# Antibody mutants against pyrroline-5-carboxylate reductase

The target was pyrroline-5-carboxylate reductase from Enterobacteriaceae, the last enzyme of proline biosynthesis.

Target sequence, possibly a single domain: MEKKIGFIGCGNMGKAILGGLIASGQVLPGQIWVYTPSPDKVAALHDQYGINAAQNAQEVAQIADIVFGAVKPGIMVKVLSEISSSLNKDSLVVSIAAGVTLDQLARALGHDRKIIRAMPNTPSLVNAGMTSVTPNALVNAGRYS

Starting antibody Fv: VH: QVQLQESGPGLVKPSETLSLTCTVSGFSVSDKDLHWVRQAPGKGLEWLGVIENPDDVDYNTPFTSRLTISVDTSKNQFSLKLSSVTAADTAVYYCARLLSPDSYHWGQGTLVTVSS VL: EIVLTQSPDFQSVTPKEKVTITCRASQSVITDLHWYQQKPDQSPKLLIKHATKLVSGIPSRFSGSGSGTDFTLTINSLEAEDAATYYCQQDFSDLFTFGQGTKLEIK

Backbone model:
């Protein structure tokens, strides 16, 4: 079974990752679930890319094996705290918000959660991660990026 | 079926607050993004901001200190307030839906003149 | 802020000719670039969404191409009714921007 990929939020970096995944041909649009606080933005992404438009962040958390946290930094901790209980047991969370530390993410999600904090200059991680990602390797790589 | 209609005073004095309302029919203001765009006479389109929900409003950078965009769900209306206006704020003001996969809609626009 | 620069600013065109308008973004917008037509005293009208997708009801003589930073609107056989001002608009950023506009006139 192919990995299911979720986006909670989809700002500039989120759009670049989403577009890159689909353009690479490594991930089908049907494997991707997106929620954004803007109803019109998620509907536009569905129209543009054919991804699954989720009704809320909890739906993304319940479905996805890999969850990209791509909301604005000011609401990231709150959103992740609210969905932490909805996440799959072995899911990986990738934060792409600038200025949200790994400690803040771990407090919101739980210290046993597999978490990666993506830097703005890690587009290669996204492409490689969709074909060869294991949670342990990514967690170790991202803890002290 | 979807309609957007701007309303408000056509003349505003310098230093005062420009206040406009966008009355919406065909959808609930709580379920959709709404944008404000303006166009000075003979000039291009200028995006002012968007309200995605009551707690999530984005403003164009030059306007962050003067512009307020809000929603009134009981009246199914969006509002724009621009404080400390000058003649440079004279424009046709539009409310619009810009990000819609099935449809897009612009109001008819309303001219606001800032003059003594 | 993502700046969109259109070229040309204005163009006088003979009917039936092919017209090309360009829009250059200051940074990549991928395909989040849209084209509008505005006639005098009217609201803008969406022609092309997502760089290349023709909106339902728009004549097939209109087409869009490009991705990243360089985009083109093409009118393959200009009609008199196409005299208008054309704008590109990006929604890649949370801060939307429009190009400065390209005015087409009929010779």
């Amino acid at each position: 079974m192919e990995k299911k990929i979720g986006f909670i939020g989809c700002g500039n970096m989120g759009k670049a990752i989403l577009g890159g995944l689909i353009a690479s041909g490594q991930v089908l649009p049907g494997q991707i679930w997106v929620y954004t606080p803007s109803p019109d933005k998620v509907a536009a992404l569905h129209d543009q890319y054919g991804i699954n438009a989720a009704q809320n962040a909890q739906e993304v958390a319940q479905i996805a094996d890999i969850v990209f946290g791509a909301v604005k930094p000011g609401i990231m901790v709150k959103v992740l705290s609210e969905i932490s209980s909805s996440l799959n047991k072995d899911s990986l969370v990738v934060s792409i918000a600038a200025g949200v530390t790994l400690d803040q993410l771990a407090r919101a999600l739980g210290h046993d959660r597999k978490i990666i904090r993506a830097m703005p200059n890690t587009p290669s991680l996204v492409n490689a991660g969709m074909t060869s990602v294991t949670p342990n390797a990514l967690v170790n790589a991202g803890r002290y990026s | 079926q979807v309609q957007l209609q701007e309303s408000g005073p056509g003349l505003v004095k310098p230093s005062e607050t420009l206040s406009l309302t966008c009355t919406v029919s065909g959808f609930s203001v709580s379920d959709k993004d709404l944008h404000w765009v303006r166009q000075a006479p003979g000039k291009g389109l200028e995006w002012l901001g968007v309200i995605e929900n009551p707690d999530d409003v984005d403003y164009n950078t030059p306007f962050t200190s003067r512009l307020t965009i809000s929603v009134d769900t009981s009246k199914n209306q969006f509002s724009l307030k621009l404080s400390s206006v000058t003649a440079a704020d004279t424009a046709v003001y539009y409310c619009a839906r810009l990000l819609s996969p099935d449809s897009y809609h612009w109001g008819q626009g309303t001219l606001v003149t800032v003059s003594s | 802020e993502i700046v969109l620069t259109q070229s040309p600013d204005f163009q006088s065109v003979t009917p039936k000719e092919k017209v090309t308008i360009t829009c250059r973004a200051s940074q990549s917008v991928i395909t989040d670039l849209h084209w509008y037509q505005q006639k005098p005293d009217q609201s803008p009208k969406l022609l092309i969404k997502h760089a290349t997708k023709l909106v339902s009801g728009i004549p097939s003589r209109f087409s869009g191409s490009g991705s990243g930073t360089d985009f083109t609107l093409t009118i393959n056989s200009l009609e008199a009714e196409d005299a208008a001002t054309y704008y590109c608009q990006q929604d890649f950023s949370d801060l939307f921007t429009f190009g400065q506009g390209t005015k087409l006139e009929i010779k």

The site was mostly helical and highly charged, with basic K15, K41 and K72, acidic D40 and D47, and polar N12, S38 and Q48. Antibody residues are marked heavy or light and numbered sequentially along each chain; unmarked residues are the target's.

All structures and effects here are unverified predictions from a structural model. Each mutant was built on and compared with the baseline, the best design up to that point.

## Heavy K32F + heavy S100P + heavy S103R

The predicted outcome of these mutations was an essentially unchanged complex. Heavy F32 in CDR-H1 only grazed P39 and D40. In CDR-H3, heavy R103 brushed A43 and heavy P100 found no lasting partner. Light K53 lost its hydrogen bond to the D47 backbone.

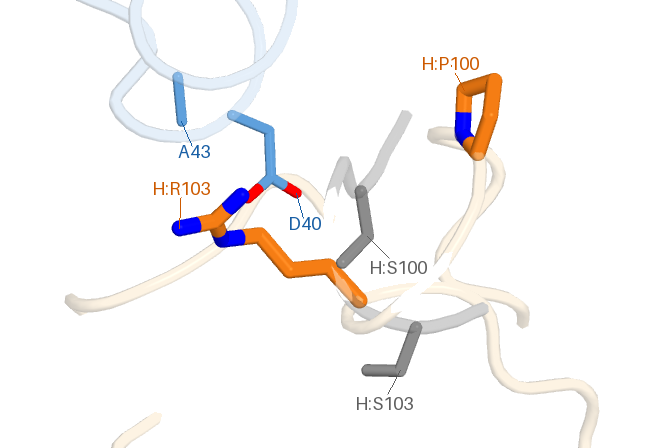
Heavy S100P + heavy S103R near D40 and A43, with old side chains gray, new ones orange and target residues blue. Dashes in these pictures mark polar contacts in a single prediction; the description keeps to bonds found in a majority of the models.

## Heavy D33H + heavy E52T + light D94S

This change badly hurt predicted binding. Heavy D33 had hydrogen-bonded to S38 and D40, heavy E52 had rested against S38, and light D94 had paired with K41. The mutant could not be placed reliably, so its contacts were unknown.

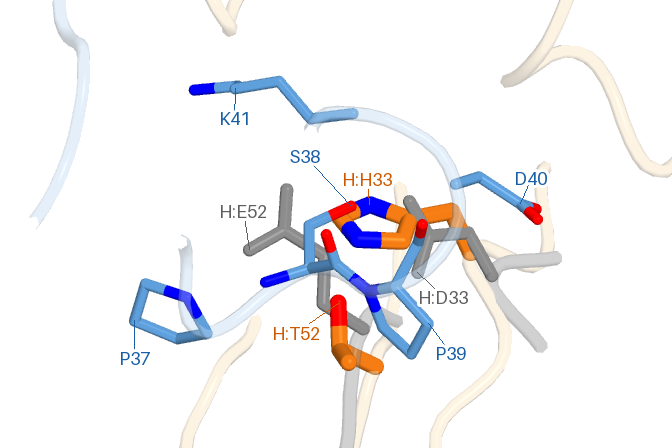
Heavy D33H + heavy E52T, overlaid on the earlier pose beside target residues P37 to K41.

## Heavy D56G + heavy R97M + light K49R

The computed effect was strongly unfavorable for binding. All three original residues had formed salt bridges: heavy D56 with K72, heavy R97 with D40, and framework residue light K49 with D47. No dependable pose emerged, perhaps because two of those charges were gone.

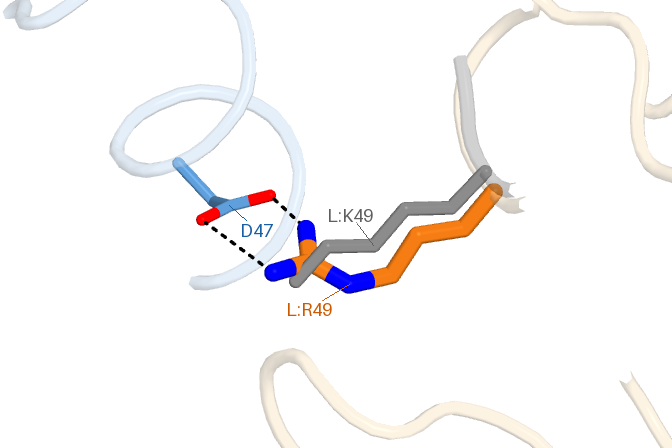
Light K49R beside D47.

## Heavy K32S

With this mutation, the complex was predicted to be far more stable, and the mutant became the baseline. Both lysine and serine only skimmed D40, but heavy E52 traded its packing against S38 for a salt bridge with K41. A small, uncharged residue may have let the neighboring loops settle better.

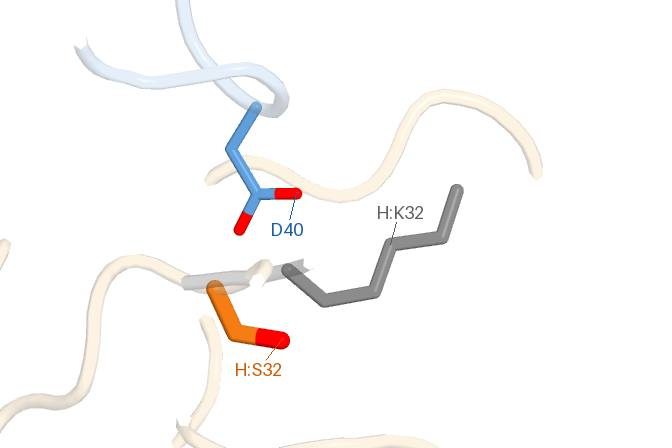
Heavy K32S beside D40.

## Heavy D33E + heavy D58S + light D94R

The modelled outcome was a greatly destabilized complex, with no trustworthy pose. The mutations altered the hydrogen-bond partner of S38 and removed acids that had paired with K72 and K41. Light R94 may also have repelled K41.

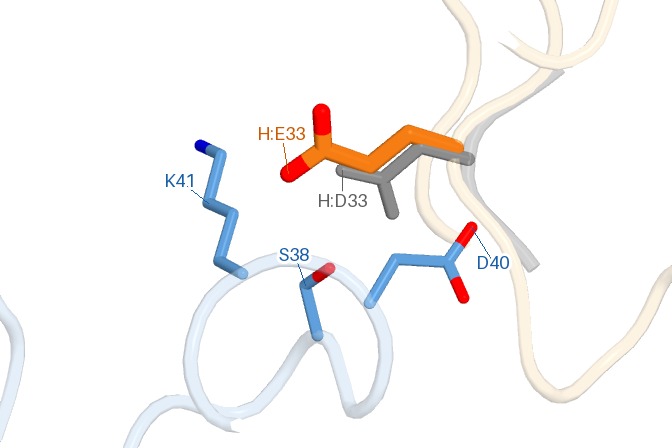
Heavy D33E, overlaid on the earlier pose with S38, D40 and K41.

## Heavy D33R + light D32N + light F92Y

These changes were expected to hurt binding severely. Heavy D33 had bonded to S38 and D40, light D32 to K15 and Q48, and light F92 had lain against N12 and K15. The new arrangement was too uncertain to reveal a cause.

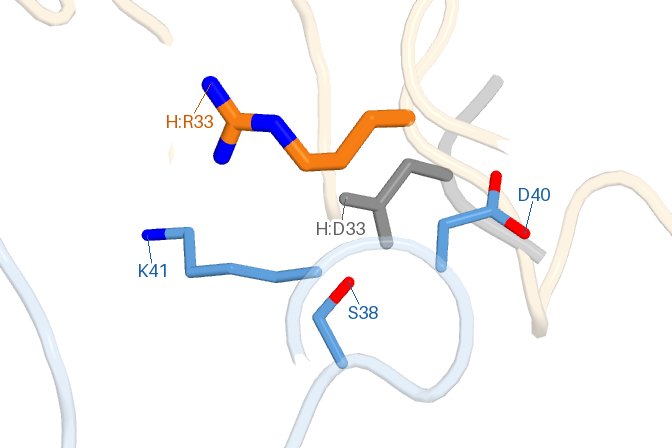
Heavy D33R with S38, D40 and K41.

## Heavy E52R + heavy R97Y + light T31S

The effect on predicted binding was very unfavorable. Heavy E52 had paired with K41, heavy R97 with D40, and light T31 had hydrogen-bonded to Q48. No clear pose was found; reversing one charge and removing another plausibly spoiled the match to D40 and K41.

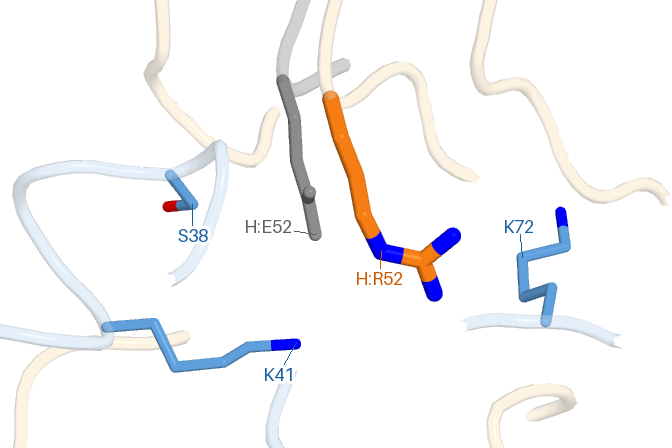
Heavy E52R with S38, K41 and K72.

## Heavy R97G + light T31L + light S93N

Once the antibody carried these mutations, the computed complex was much less stable and its geometry uncertain. Glycine could not replace heavy R97's salt bridge to D40, and leucine lacked the hydroxyl of light T31, a partner of Q48. Light S93 had only grazed N12.

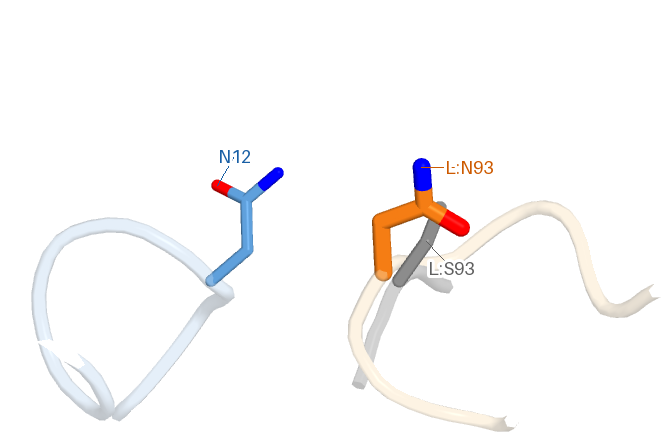
Light S93N, overlaid on the earlier pose beside N12.

## Heavy S32R + heavy L99N + heavy S103D

The predicted outcome was a sharp destabilization. Heavy R32 gained a salt bridge to D40, but those from heavy R97 to D40 and heavy E52 to K41 disappeared. Heavy N99 merely brushed A44, and heavy D103 made no lasting contact. The new arginine may have competed with heavy R97.

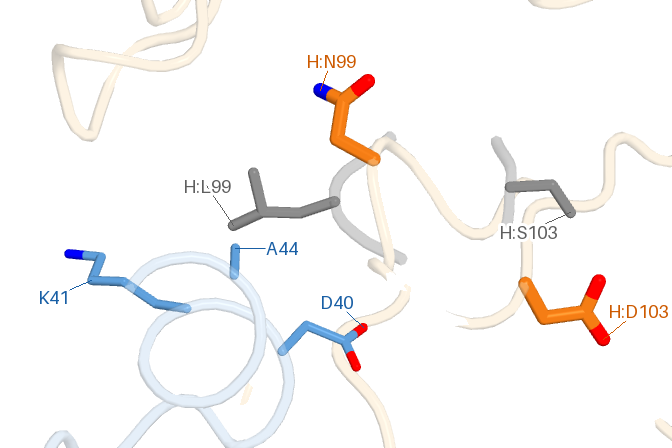
Heavy L99N + heavy S103D with D40, K41 and A44.

## Light D32S + light F92L + light D94N

This change helped predicted binding, and the mutant became the baseline. Light S32 in CDR-L1 kept the hydrogen bond to Q48 but gave up the K15 salt bridge. In CDR-L3, light L92 held K15 but no longer N12, while light N94 exchanged the K41 salt bridge for a backbone hydrogen bond with N12.

Light I30 now packed against G19, and light H50 against D47. Smaller side chains may have allowed a closer fit, though no single mutation could be credited.

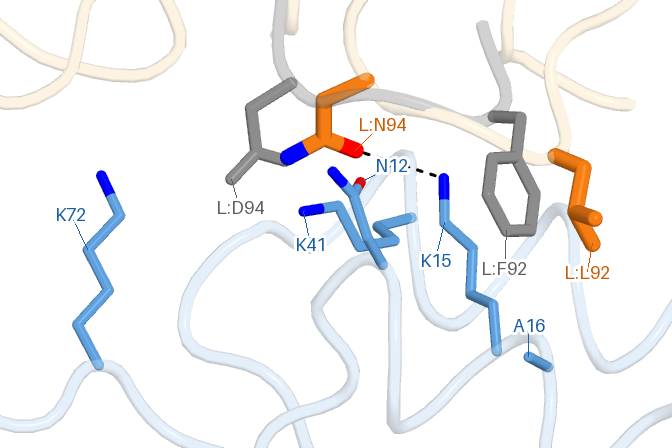
Light F92L + light D94N with N12, K15, A16, K41 and K72.

## Light N94H

The modelled effect was highly unfavorable for binding. Histidine kept the backbone hydrogen bond with N12 and added packing there, so the contacts did not explain the loss. Its ring may have been too bulky.

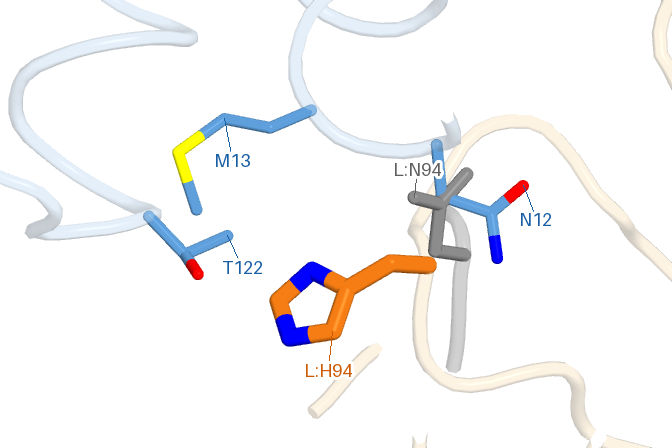
Light N94H with N12, M13 and T122.

## Light S93I

With isoleucine here, the complex was expected to be far less stable. Serine had lightly touched N12 and K15, whereas isoleucine held no steady contact. Light T31 lost its bond to Q48, and packing lapsed between heavy D33 and D40 and between light H50 and D47. The branched side chain may have shifted the wider interface.

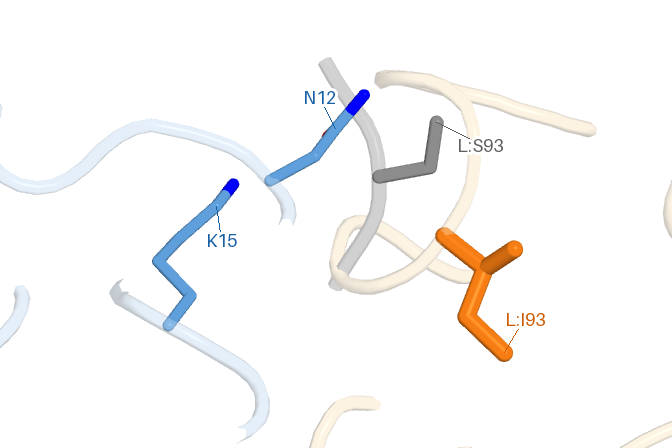
Light S93I with N12 and K15.

## Heavy D33E

The computed outcome was a destabilized complex. Glutamate reached K41 for a salt bridge but gave up aspartate's hydrogen bonds with S38 and D40, and light K53 lost its bond to the Q48 backbone. The shorter acid's bonds apparently mattered more, despite its closeness to the like-charged D40.

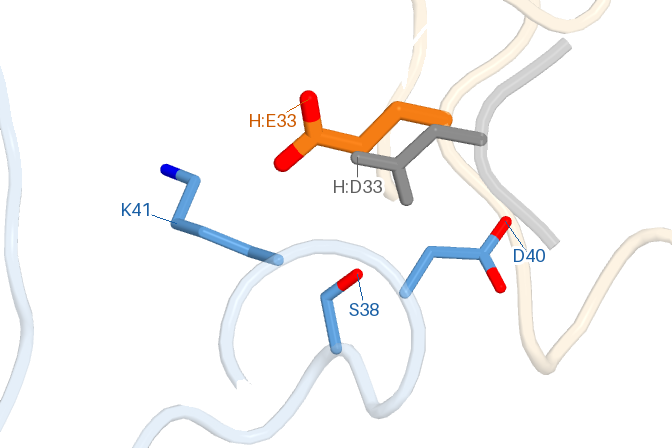
Heavy D33E with S38, D40 and K41.

## Light N94D

This change was about neutral for predicted binding, and the baseline kept light N94. Aspartate retained the backbone bond with N12, packed against it and added salt bridges to K15 and K41. The cost of stripping water from these charges may have offset the gain.

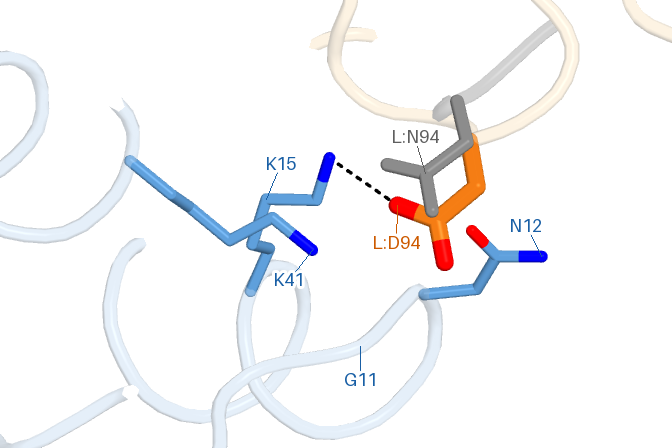
Light N94D with G11, N12, K15 and K41.

## Heavy D56L + heavy S100G + light S93Y

The expected effect on binding was unfavorable. Heavy L56 in CDR-H2 lay against K72 without the former salt bridge, heavy G100 still just skimmed D40, and heavy P101 lost its packing against D47. Light Y93 gained packing against N12, which seemingly did not compensate.

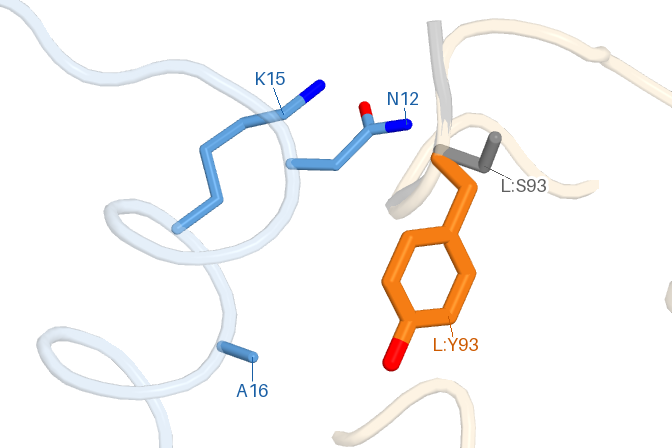
Light S93Y with N12, K15 and A16.

## Light T31R + light H50Y + light L92Y

Given these mutations, the modelled complex was much less stable. Light T31 had bonded to Q48, light H50 in CDR-L2 had engaged D47 and Q48, and light L92 had held K15. Three larger side chains may have crowded these helices, but no reliable pose was available to check.

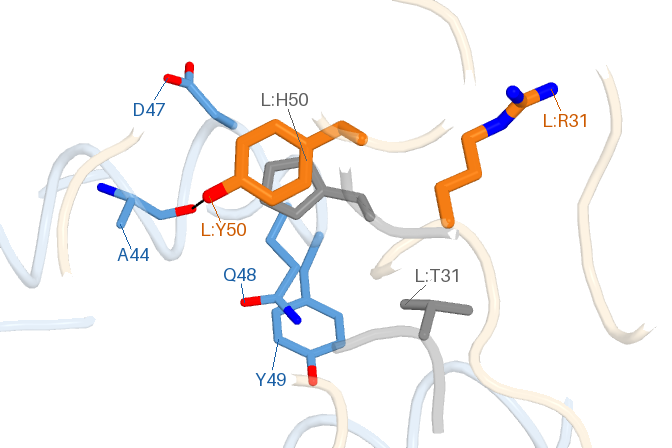
Light H50Y + light T31R with A44, D47, Q48 and Y49.

## Heavy S32R + light S32D + light N94D

The predicted outcome was a large loss of complex stability. Heavy R32 packed against D40, and light D32 and light D94 restored salt bridges to K15 and K41, but light I30 left G19 and light H50 let go of D47. Since light N94D alone had been neutral, the other mutations or the combination were probably responsible.

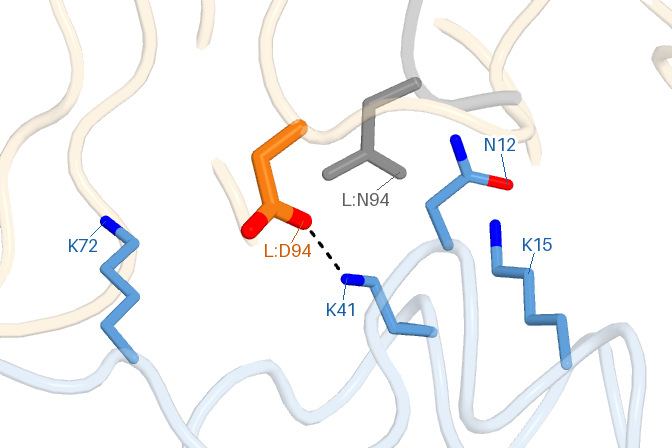
Light N94D with N12, K15, K41 and K72.

## Heavy K32S + light D32S + light F92L + light D94N

The best design overall carried these four mutations and was predicted to bind far better than the starting antibody.

Final sequence: VH: QVQLQESGPGLVKPSETLSLTCTVSGFSVSDSDLHWVRQAPGKGLEWLGVIENPDDVDYNTPFTSRLTISVDTSKNQFSLKLSSVTAADTAVYYCARLLSPDSYHWGQGTLVTVSS VL: EIVLTQSPDFQSVTPKEKVTITCRASQSVITSLHWYQQKPDQSPKLLIKHATKLVSGIPSRFSGSGSGTDFTLTINSLEAEDAATYYCQQDLSNLFTFGQGTKLEIK

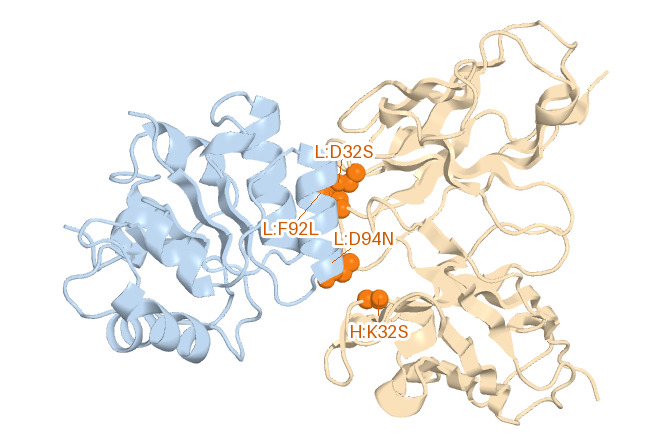
The whole final complex, with the target pale blue, the antibody pale orange and the mutated side chains as orange spheres.

## What the target wanted from a binder

The predictions favored complementary charges at heavy E52 (to K41), heavy D56 (to K72), heavy R97 (to D40) and light K49 (to D47), although these were only mutated in combinations. At heavy 33, aspartate bonding to S38 and D40 was preferred over the longer glutamate, and at heavy 32 a small serine did best.

On the light chain, they favored compact polar residues at 31 and 32 for Q48, histidine at 50 for D47 and Q48, and leucine at 92 against K15, again judged from combinations. Single mutants supported serine at light 93 and either asparagine or aspartate at light 94.

They argued against isoleucine at light 93, histidine at light 94 and, less directly, arginine at heavy 32. Extra salt bridges were no guarantee of better predicted binding, especially when established hydrogen bonds or packing were lost in exchange.